Fitting a minibinder to a very-short-patch-repair endonuclease

A surface that mixes exposed aromatic rings, charged side chains and free backbone groups poses an awkward chemical problem. A binder has to cover the greasy parts while making up for the water it strips from the polar ones. The target here, a very-short-patch-repair endonuclease from Flavobacteriaceae, offered such a surface to a helical minibinder of 80 residues. All structures and binding outcomes below came from prediction, and none was measured.

Target sequence: MHGEAKSDKFAFAEYLRKNATPEETKLWEYLKQRPKGYKFRRQHPFNDYILDFYCHRAKLSIEIDGPIHSTQKQYDKDRTSVINEYGISEIRFSNEEIRTNFRKVKETIIATITSITKNHSL

Starting binder sequence: NREEVERHLLRVLAVLMSMDRRDAKYLFQQIRRSPRTGEPEIVLSAVQRDLRERRLSARQRRRFEELYEALRAFFAALAQ

This is the structural model for those sequences.
């Protein structure tokens, strides 16, 4: 068992942050501005997972997806189930959507945040 | 021994960092779960399944093969 396992998860997350794809960089440049005052973290360690972008206040995870191979489908479903069990909503965008329709990506993020926070008791 | 485990883990991470990003992230997350479940063969089988069933380029196939060998060494060291 890894007491030091925390350090290797954080080391890999740090690698991902330092070696972001162009699409990840583009989305991060927007999210780091705290749209509607919501703070996002990138490559956020959560349980055995690393969330691409996570906002704790909205309980929202944003993923940039590539194609999912059949060998990964069940794992991906289980991951989403665990995230949902913690009350975290998940939305996904393709690399293509980030590259070619970023206005819509931003609109979807804002609409999702608004929807989530309107449904929560104050 | 802790030094040997760390050496093999660094090898695994290096191979992951040379792979396509989605595969690397997926496999890293699988590796993280395996020591906790006590079933390292699950992730080894997942790598072998990808080698067997996916349409991989020669470069991708080489990386998956390197990962398989590095993982075997890592889990063997971890079991000591």
């Amino acid at each position: 068992m890894h007491g030091e396992a925390k350090s290797d998860k954080f080391a890999f997350a740090e690698y991902l942050r330092k070696n972001a794809t162009p699409e990840e960089t583009k989305l991060w440049e927007y999210l780091k501005q705290r749209p509607k005052g919501y703070k996002f973290r990138r490559q956020h360690p959560f349980n055995d997972y690393i969330l691409d972008f996570y906002c704790h206040r909205a309980k929202l995870s944003i993923e940039i997806d590539g194609p999912i191979h059949s060998t990964q489908k069940q794992y991906d479903k289980d991951r989403t189930s665990v995230i949902n069990e913690y009350g975290i909503s998940e939305i996904r965008f393709s690399n293509e959507e980030i590259r070619t329709n970023f206005r819509k990506v931003k609109e979807t993020i804002i609409a999702t945040i608004t929807s989530i926070t309107k449904n929560h008791s104050l | 021994n802790r030094e040997e485990v760390e050496r093999h883990l660094l090898r695994v991470l290096a191979v992951l960092m040379s792979m396509d990003r989605r595969d690397a992230k997926y496999l890293f997350q699988q590796i993280r779960r395996s020591p906790r479940t006590g079933e390292p063969e699950i992730v080894l089988s997942a790598v072998q399944r990808d080698l067997r069933e996916r349409r991989l380029s020669a470069r991708q196939r080489r990386r998956f093969e390197e990962l398989y060998e590095a993982l075997r060494a890592f889990f063997a060291a971890l079991a000591q």

In the starting model, the binder's second helix made most of the contacts, with others coming from the first and third helices and a loop. Each variant was built from, and compared with, the best design so far, called the reference.

1. Glutamine 29, in the binder's second helix, was changed to isoleucine. The glutamine had rested against the target's Tyr49 and hydrogen-bonded to Tyr75 and the backbone of Ile50. The variant ranked far worse, and the starting design remained the reference. No reliable binding arrangement emerged. Isoleucine cannot form side-chain hydrogen bonds, so it probably left polar groups on the target without a partner.

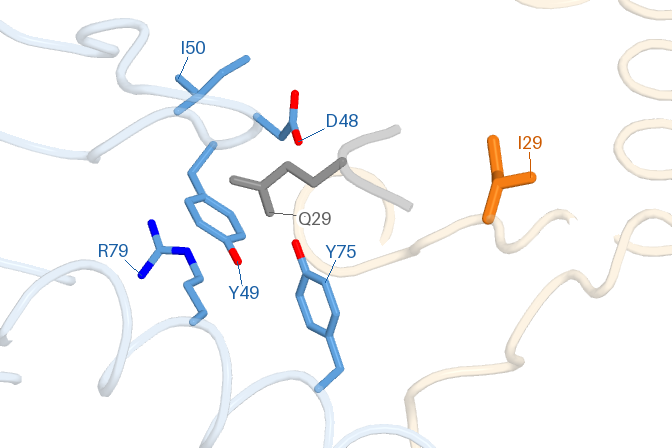
Glutamine 29 to isoleucine, overlaid on the earlier design's pose, with the old side chain in gray, the new one in orange and target residues, including Tyr49, Ile50 and Tyr75, in blue. These views use one predicted model apiece and draw its polar contacts as dashes; the text goes by what most predictions agree on, which may be fewer bonds.

2. The binder's Arg21, also in the second helix, formed a salt bridge with the target's Glu24, hydrogen-bonded to the backbone of Leu16 and Asn19, and touched Thr21. Swapping arginine 21 to methionine was predicted to impair binding severely. The complex could no longer be modelled with confidence. Methionine is long and flexible too, which suggests that the missing feature was a positive tip able to donate hydrogen bonds.

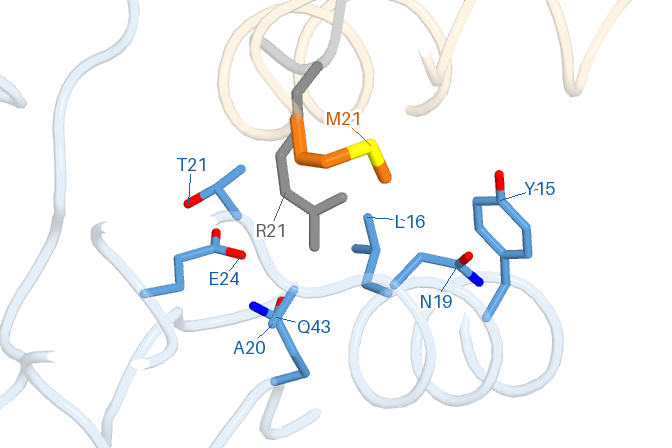
Arginine 21 to methionine, beside the target's Leu16, Asn19, Thr21 and Glu24.

3. In the binder's fourth helix, phenylalanine 74 was changed to arginine. The phenylalanine had made no consistent contact with the target. This variant came out far behind in the prediction, and its placement was uncertain. Interface contacts did not explain the loss, although the ring may have supported the binder's own fold in a way that a charged side chain could not.

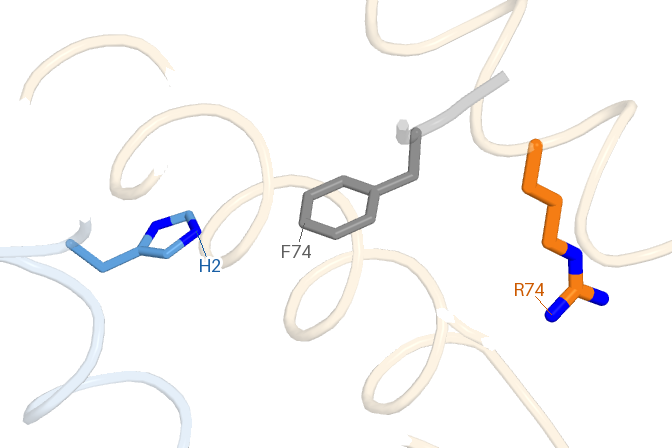
Phenylalanine 74 to arginine, overlaid on the earlier design's pose, with the target's His2.

4. Leucine 9, in the binder's first helix, was changed to arginine. The leucine had only grazed the target's Asp8. The variant ranked better and became the reference. Arg9 lay against Asp8 and formed a salt bridge with it, so matching an acidic group with a positive charge was the likely benefit. Elsewhere, the binder's Glu53 met the target's Thr71, while the binder's Asp23 lost its hydrogen bond to the target's Gln72.

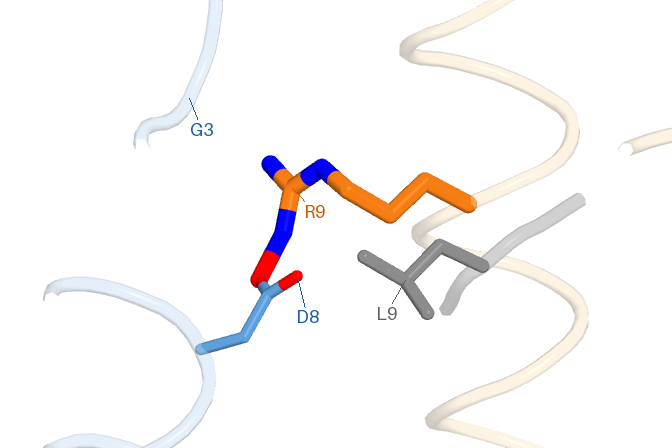
Leucine 9 to arginine, near the target's Gly3 and Asp8.

5. The binder's Leu16, further along the first helix, made glancing contact with the target's Phe12. The predicted effect of changing leucine 16 to lysine was strongly negative, and the swap was dropped. The model gave no dependable pose. Even a marginal contact can lie in a hydrophobic setting, and a charge may have been costly beside that ring or against the binder's own core.

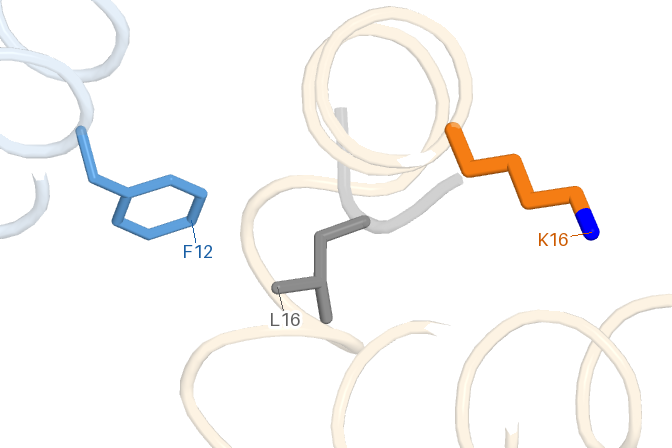
Leucine 16 to lysine, overlaid on the earlier design's pose, beside the target's Phe12.

6. This variant combined glutamate 6 to alanine with phenylalanine 28 to threonine. Glu6, in the binder's first helix, had no lasting target contact, whereas Phe28, in the second, nestled among the target's Asp8, Lys9, Phe12 and Ile50. The pair ranked worse and was set aside. Thr28 reached only Phe12, the binder shifted, and its Met17 lost a backbone hydrogen bond to the target's Tyr15. Removing the large ring was a plausible cause, but neither swap was tested alone.

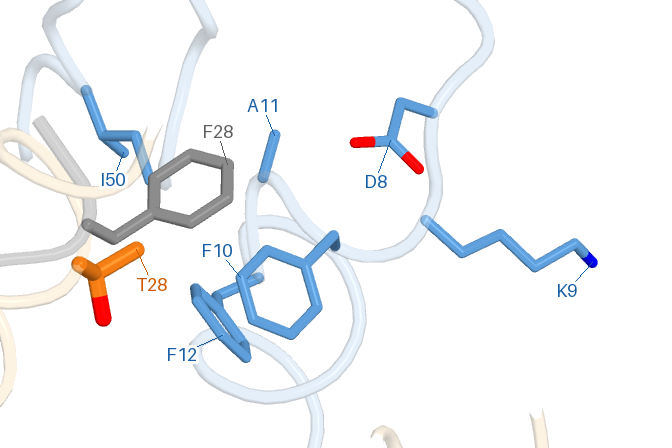
Phenylalanine 28 to threonine, among the target's Asp8, Lys9, Phe12 and Ile50.

7. Alanine 24, in the binder's second helix, was changed to glycine. The alanine had just brushed the target's Phe12. The swap was expected to help, and it joined Arg9 in the reference. Gly24 touched Phe12 just as lightly, so the contacts offered no explanation. Glycine usually destabilizes a helix, but losing the methyl group may have eased the local fit.

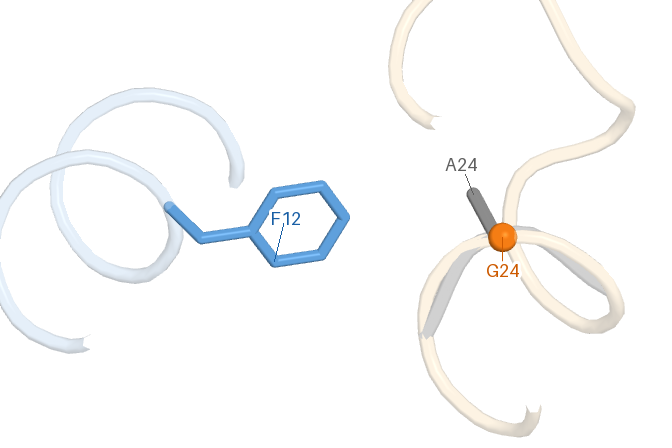
Alanine 24 to glycine, next to the target's Phe12.

8. The binder's Arg32, in the second helix, leaned on the target's Lys9, bringing like charges close together. Changing arginine 32 to methionine left the ranking about the same, and the reference stood. Met32 skimmed the target's Ala5 and Asp8, and the binder's Arg21 gained contact with the target's Glu24. Relief from repulsion may have offset the lost contact with Lys9.

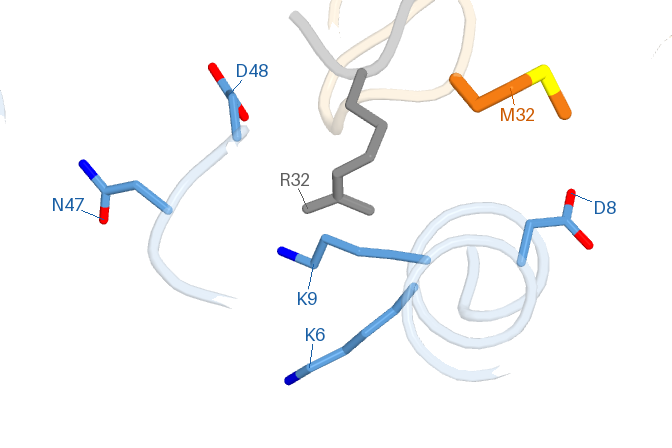
Arginine 32 to methionine, near the target's Asp8, Lys9 and Asp48.

9. Phenylalanine 28 of the binder, seated against the target's Asp8, Lys9, Phe12 and Ile50, was changed to tyrosine. The variant came out roughly level in the prediction and was not kept. Tyr28 retained those neighbours, reached the target's Met1 and hydrogen-bonded to the backbone of Asp8 and Lys9. The ring probably did the useful work, with the new bonds merely repaying the cost of taking a hydroxyl out of water.

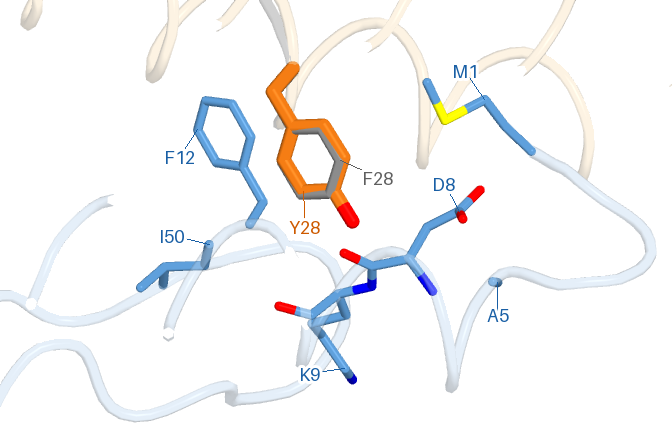
Phenylalanine 28 to tyrosine, with the target's Met1, Asp8, Lys9, Phe12 and Ile50.

10. Leucine 16 of the binder, which in this reference sat against the target's Phe12, was changed to tyrosine. The swap was expected to hurt, so leucine stayed. Tyr16 still met Phe12, while the binder's Arg32 lost contact with the target's Lys9 and its Arg21 gained contact with the target's Thr21. Together with the lysine variant, this suggested that position 16 suited a nonpolar side chain of moderate size.

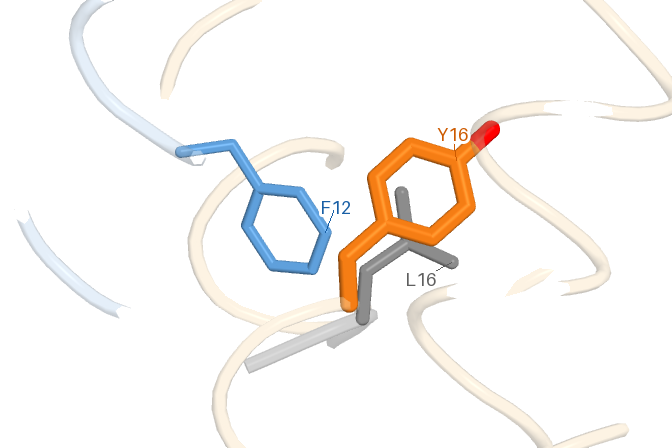
Leucine 16 to tyrosine, beside the target's Phe12.

11. Arginine 21 of the binder was changed to lysine. The arginine had paired with the target's Glu24 and hydrogen-bonded to the backbone of Leu16 and Asn19. This variant came out ahead in the prediction and became the reference. Lys21 preserved those interactions and also settled against Asn19. New hydrogen bonds linked the binder's Arg22, Arg33 and Arg54 to the target's Ile64 backbone, Tyr49 and His69, respectively. Unlike methionine, lysine kept the charge, and its smaller tip may have let the binder seat more comfortably.

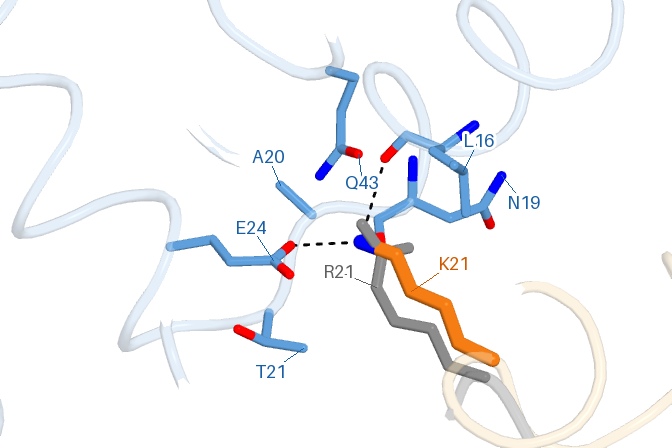
Arginine 21 to lysine, beside the target's Leu16, Asn19 and Glu24.

12. The binder's Arg32 now touched the target's Lys9 and Asp48 and hydrogen-bonded to the backbone of Ala5. Swapping arginine 32 to alanine made little difference to predicted binding, and the reference was unchanged. Ala32 scarcely reached Asp48, and the binder's Arg33 no longer rested on the target's Tyr49. Despite its contacts, Arg32 apparently contributed little on balance.

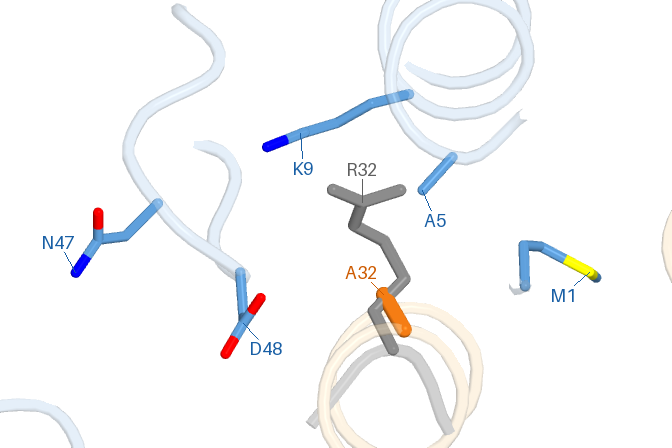
Arginine 32 to alanine, near the target's Ala5, Lys9 and Asp48.

13. Arginine 32 to histidine was combined with arginine 49 to lysine. The binder's Arg32 had contacted the target's Ala5, Lys9 and Asp48, while its Arg49, in the third helix, lay against the target's Thr71. The variant ranked about level and was not carried forward. His32 rested on Ala5, Lys49 kept the contact with Thr71, and the binder's Leu78 reached the target's Met1. Both swaps seemed tolerated, although opposing effects could have cancelled.

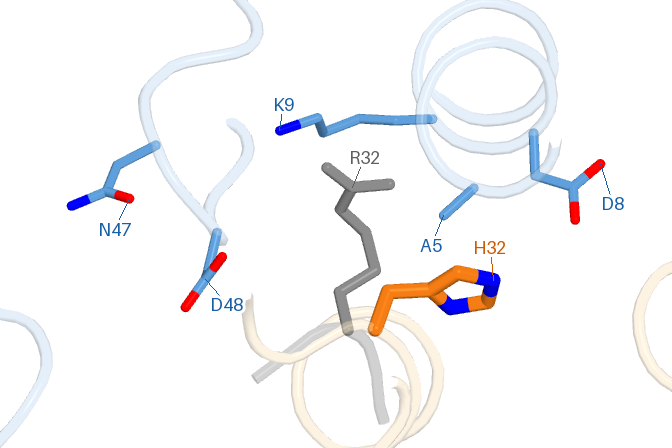
Arginine 32 to histidine, with the target's Ala5, Lys9 and Asp48.

14. Methionine 17 to serine was paired with aspartate 50 to threonine. Met17, in the binder's first helix, had covered the target's Phe12 and Tyr15 and made a backbone hydrogen bond to the latter. Asp50, in its third helix, had hydrogen-bonded to the target's Thr71. Together the swaps were predicted to impair binding greatly and were discarded. No trustworthy pose remained. Uncovering the aromatic rings, disturbing the bond to Thr71, or both could have been responsible.

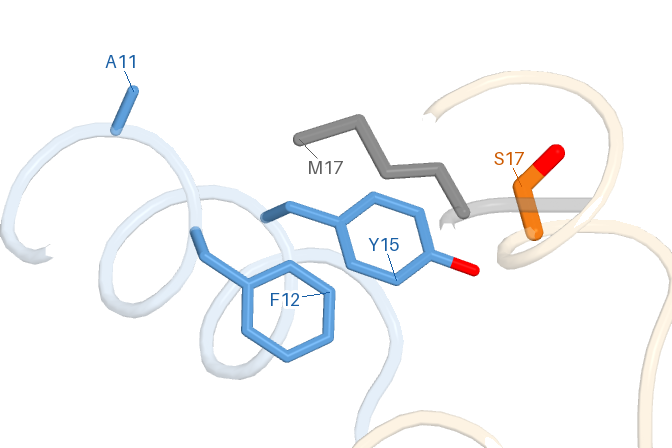
Methionine 17 to serine, near the target's Ala11, Phe12 and Tyr15.

15. Arginine 32 to histidine was then made alone, replacing the binder side chain that met the target's Ala5, Lys9 and Asp48. The predicted effect was neutral, and the reference held. His32 again lay on Ala5. The binder's Ser34 gained a backbone hydrogen bond to Asp48, while its Arg22 and Arg33 lost hydrogen bonds to the target's Ile64 and Tyr49. Comparison with variant 13 implied that lysine at position 49 had also mattered little.

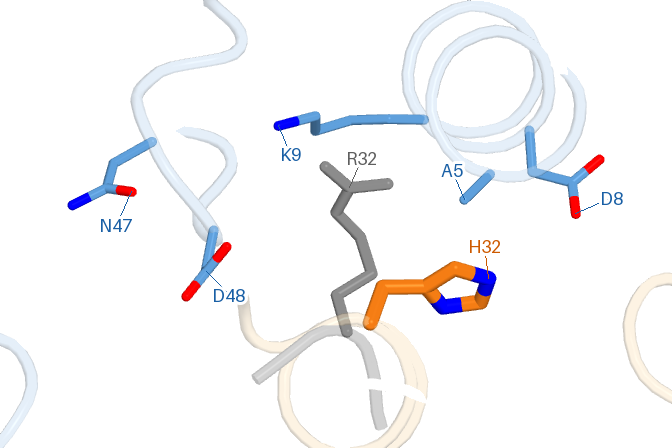
Arginine 32 to histidine, near the target's Ala5, Asp8, Lys9 and Asp48.

16. Tyrosine 26 to arginine and arginine 32 to methionine were made together in the binder's second helix. Tyr26 had lain against the target's Gln72 and Tyr75, and Arg32 had met its Ala5, Lys9 and Asp48. The combination was predicted to improve binding, and both swaps entered the reference. Arg26 kept the tyrosine's neighbours, Met32 touched Lys9 and Asp48 without the like-charge pairing, and the binder's Arg33 gained a salt bridge to Asp48. Met32 alone had been neutral in an earlier reference, which hinted at a role for Arg26 or for the pairing, but Arg26 was never tested separately.

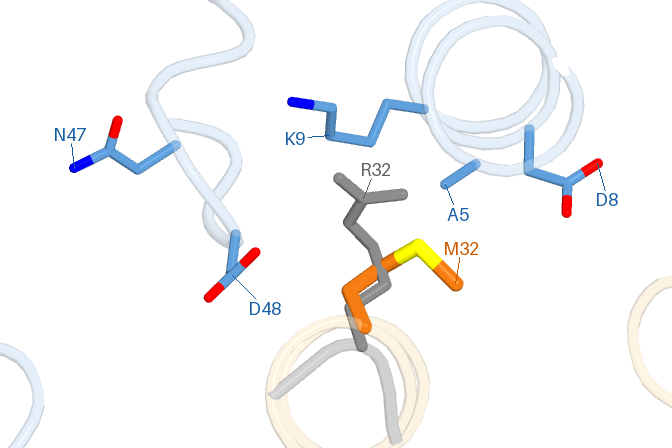
Arginine 32 to methionine, with the target's Ala5, Lys9 and Asp48.

17. Arginine 9 to leucine was combined with aspartate 23 to isoleucine. The binder's Arg9 had touched the target's Glu4 and formed a salt bridge with Asp8, while Asp23, in the binder's second helix, had faint contact with the target's Gln72. The variant ranked far worse and was not kept. Leu9 touched Asp8 without a salt bridge, and Ile23 found no regular partner. The binder's Arg26 gained a salt bridge to the target's Asp76 but also approached its positive Arg92. A cost from losing Arg9 would agree with variant 4, though Ile23 may have shared the blame.

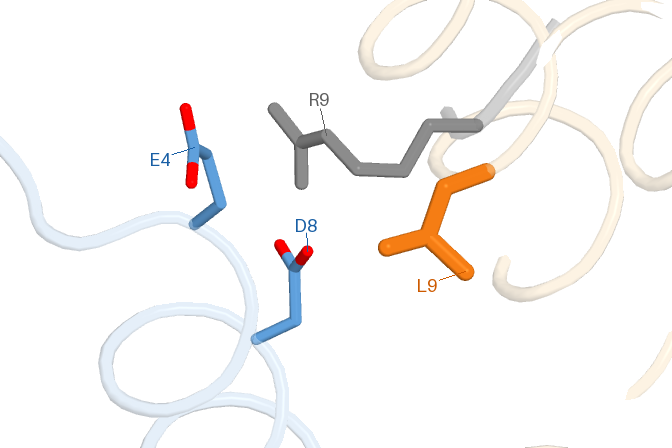
Arginine 9 to leucine, beside the target's Glu4 and Asp8.

The best design overall was variant 16, which ranked far better than the start and had a confidently predicted interface. It carried leucine 9 to arginine, arginine 21 to lysine, alanine 24 to glycine, tyrosine 26 to arginine and arginine 32 to methionine.

Final binder sequence: NREEVERHRLRVLAVLMSMDKRDGKRLFQQIMRSPRTGEPEIVLSAVQRDLRERRLSARQRRRFEELYEALRAFFAALAQ

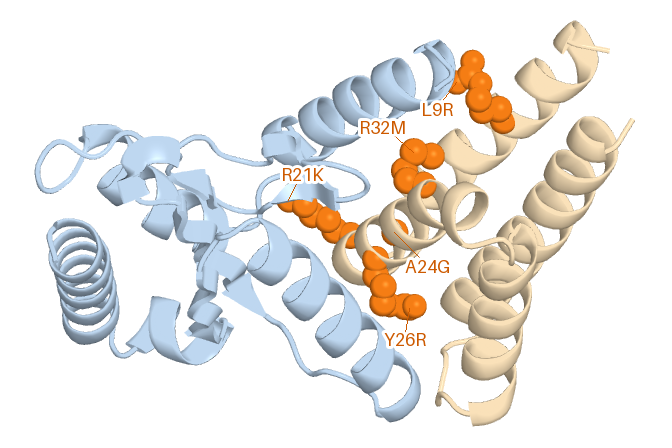
The whole final complex, with the target in pale blue, the binder in pale orange and the side chains that differ from the start as orange spheres.

For this target, the predictions favored positive charges facing acidic residues: arginine at binder position 9 for the target's Asp8, and lysine at 21 for its Glu24 and nearby backbone. Around the target's Phe12 and Tyr15, they favored hydrophobic cover from the binder's Leu16, Met17 and an aromatic ring at 28, although the case for the last two rested on paired swaps. Glycine was preferred to alanine at 24, and hydrogen-bonding glutamine to isoleucine at 29. The binder's Lys25, Arg33 and Arg36 supplied further modelled salt bridges to the target's Asp52 and Asp48 but were never varied. Position 32 was permissive, and methionine there was favored in combination with Arg26. The predictions argued against hydrophobic replacements at 21 or 29, lysine or tyrosine at 16, and arginine in place of the binder's Phe74, even though that ring lay outside the main interface.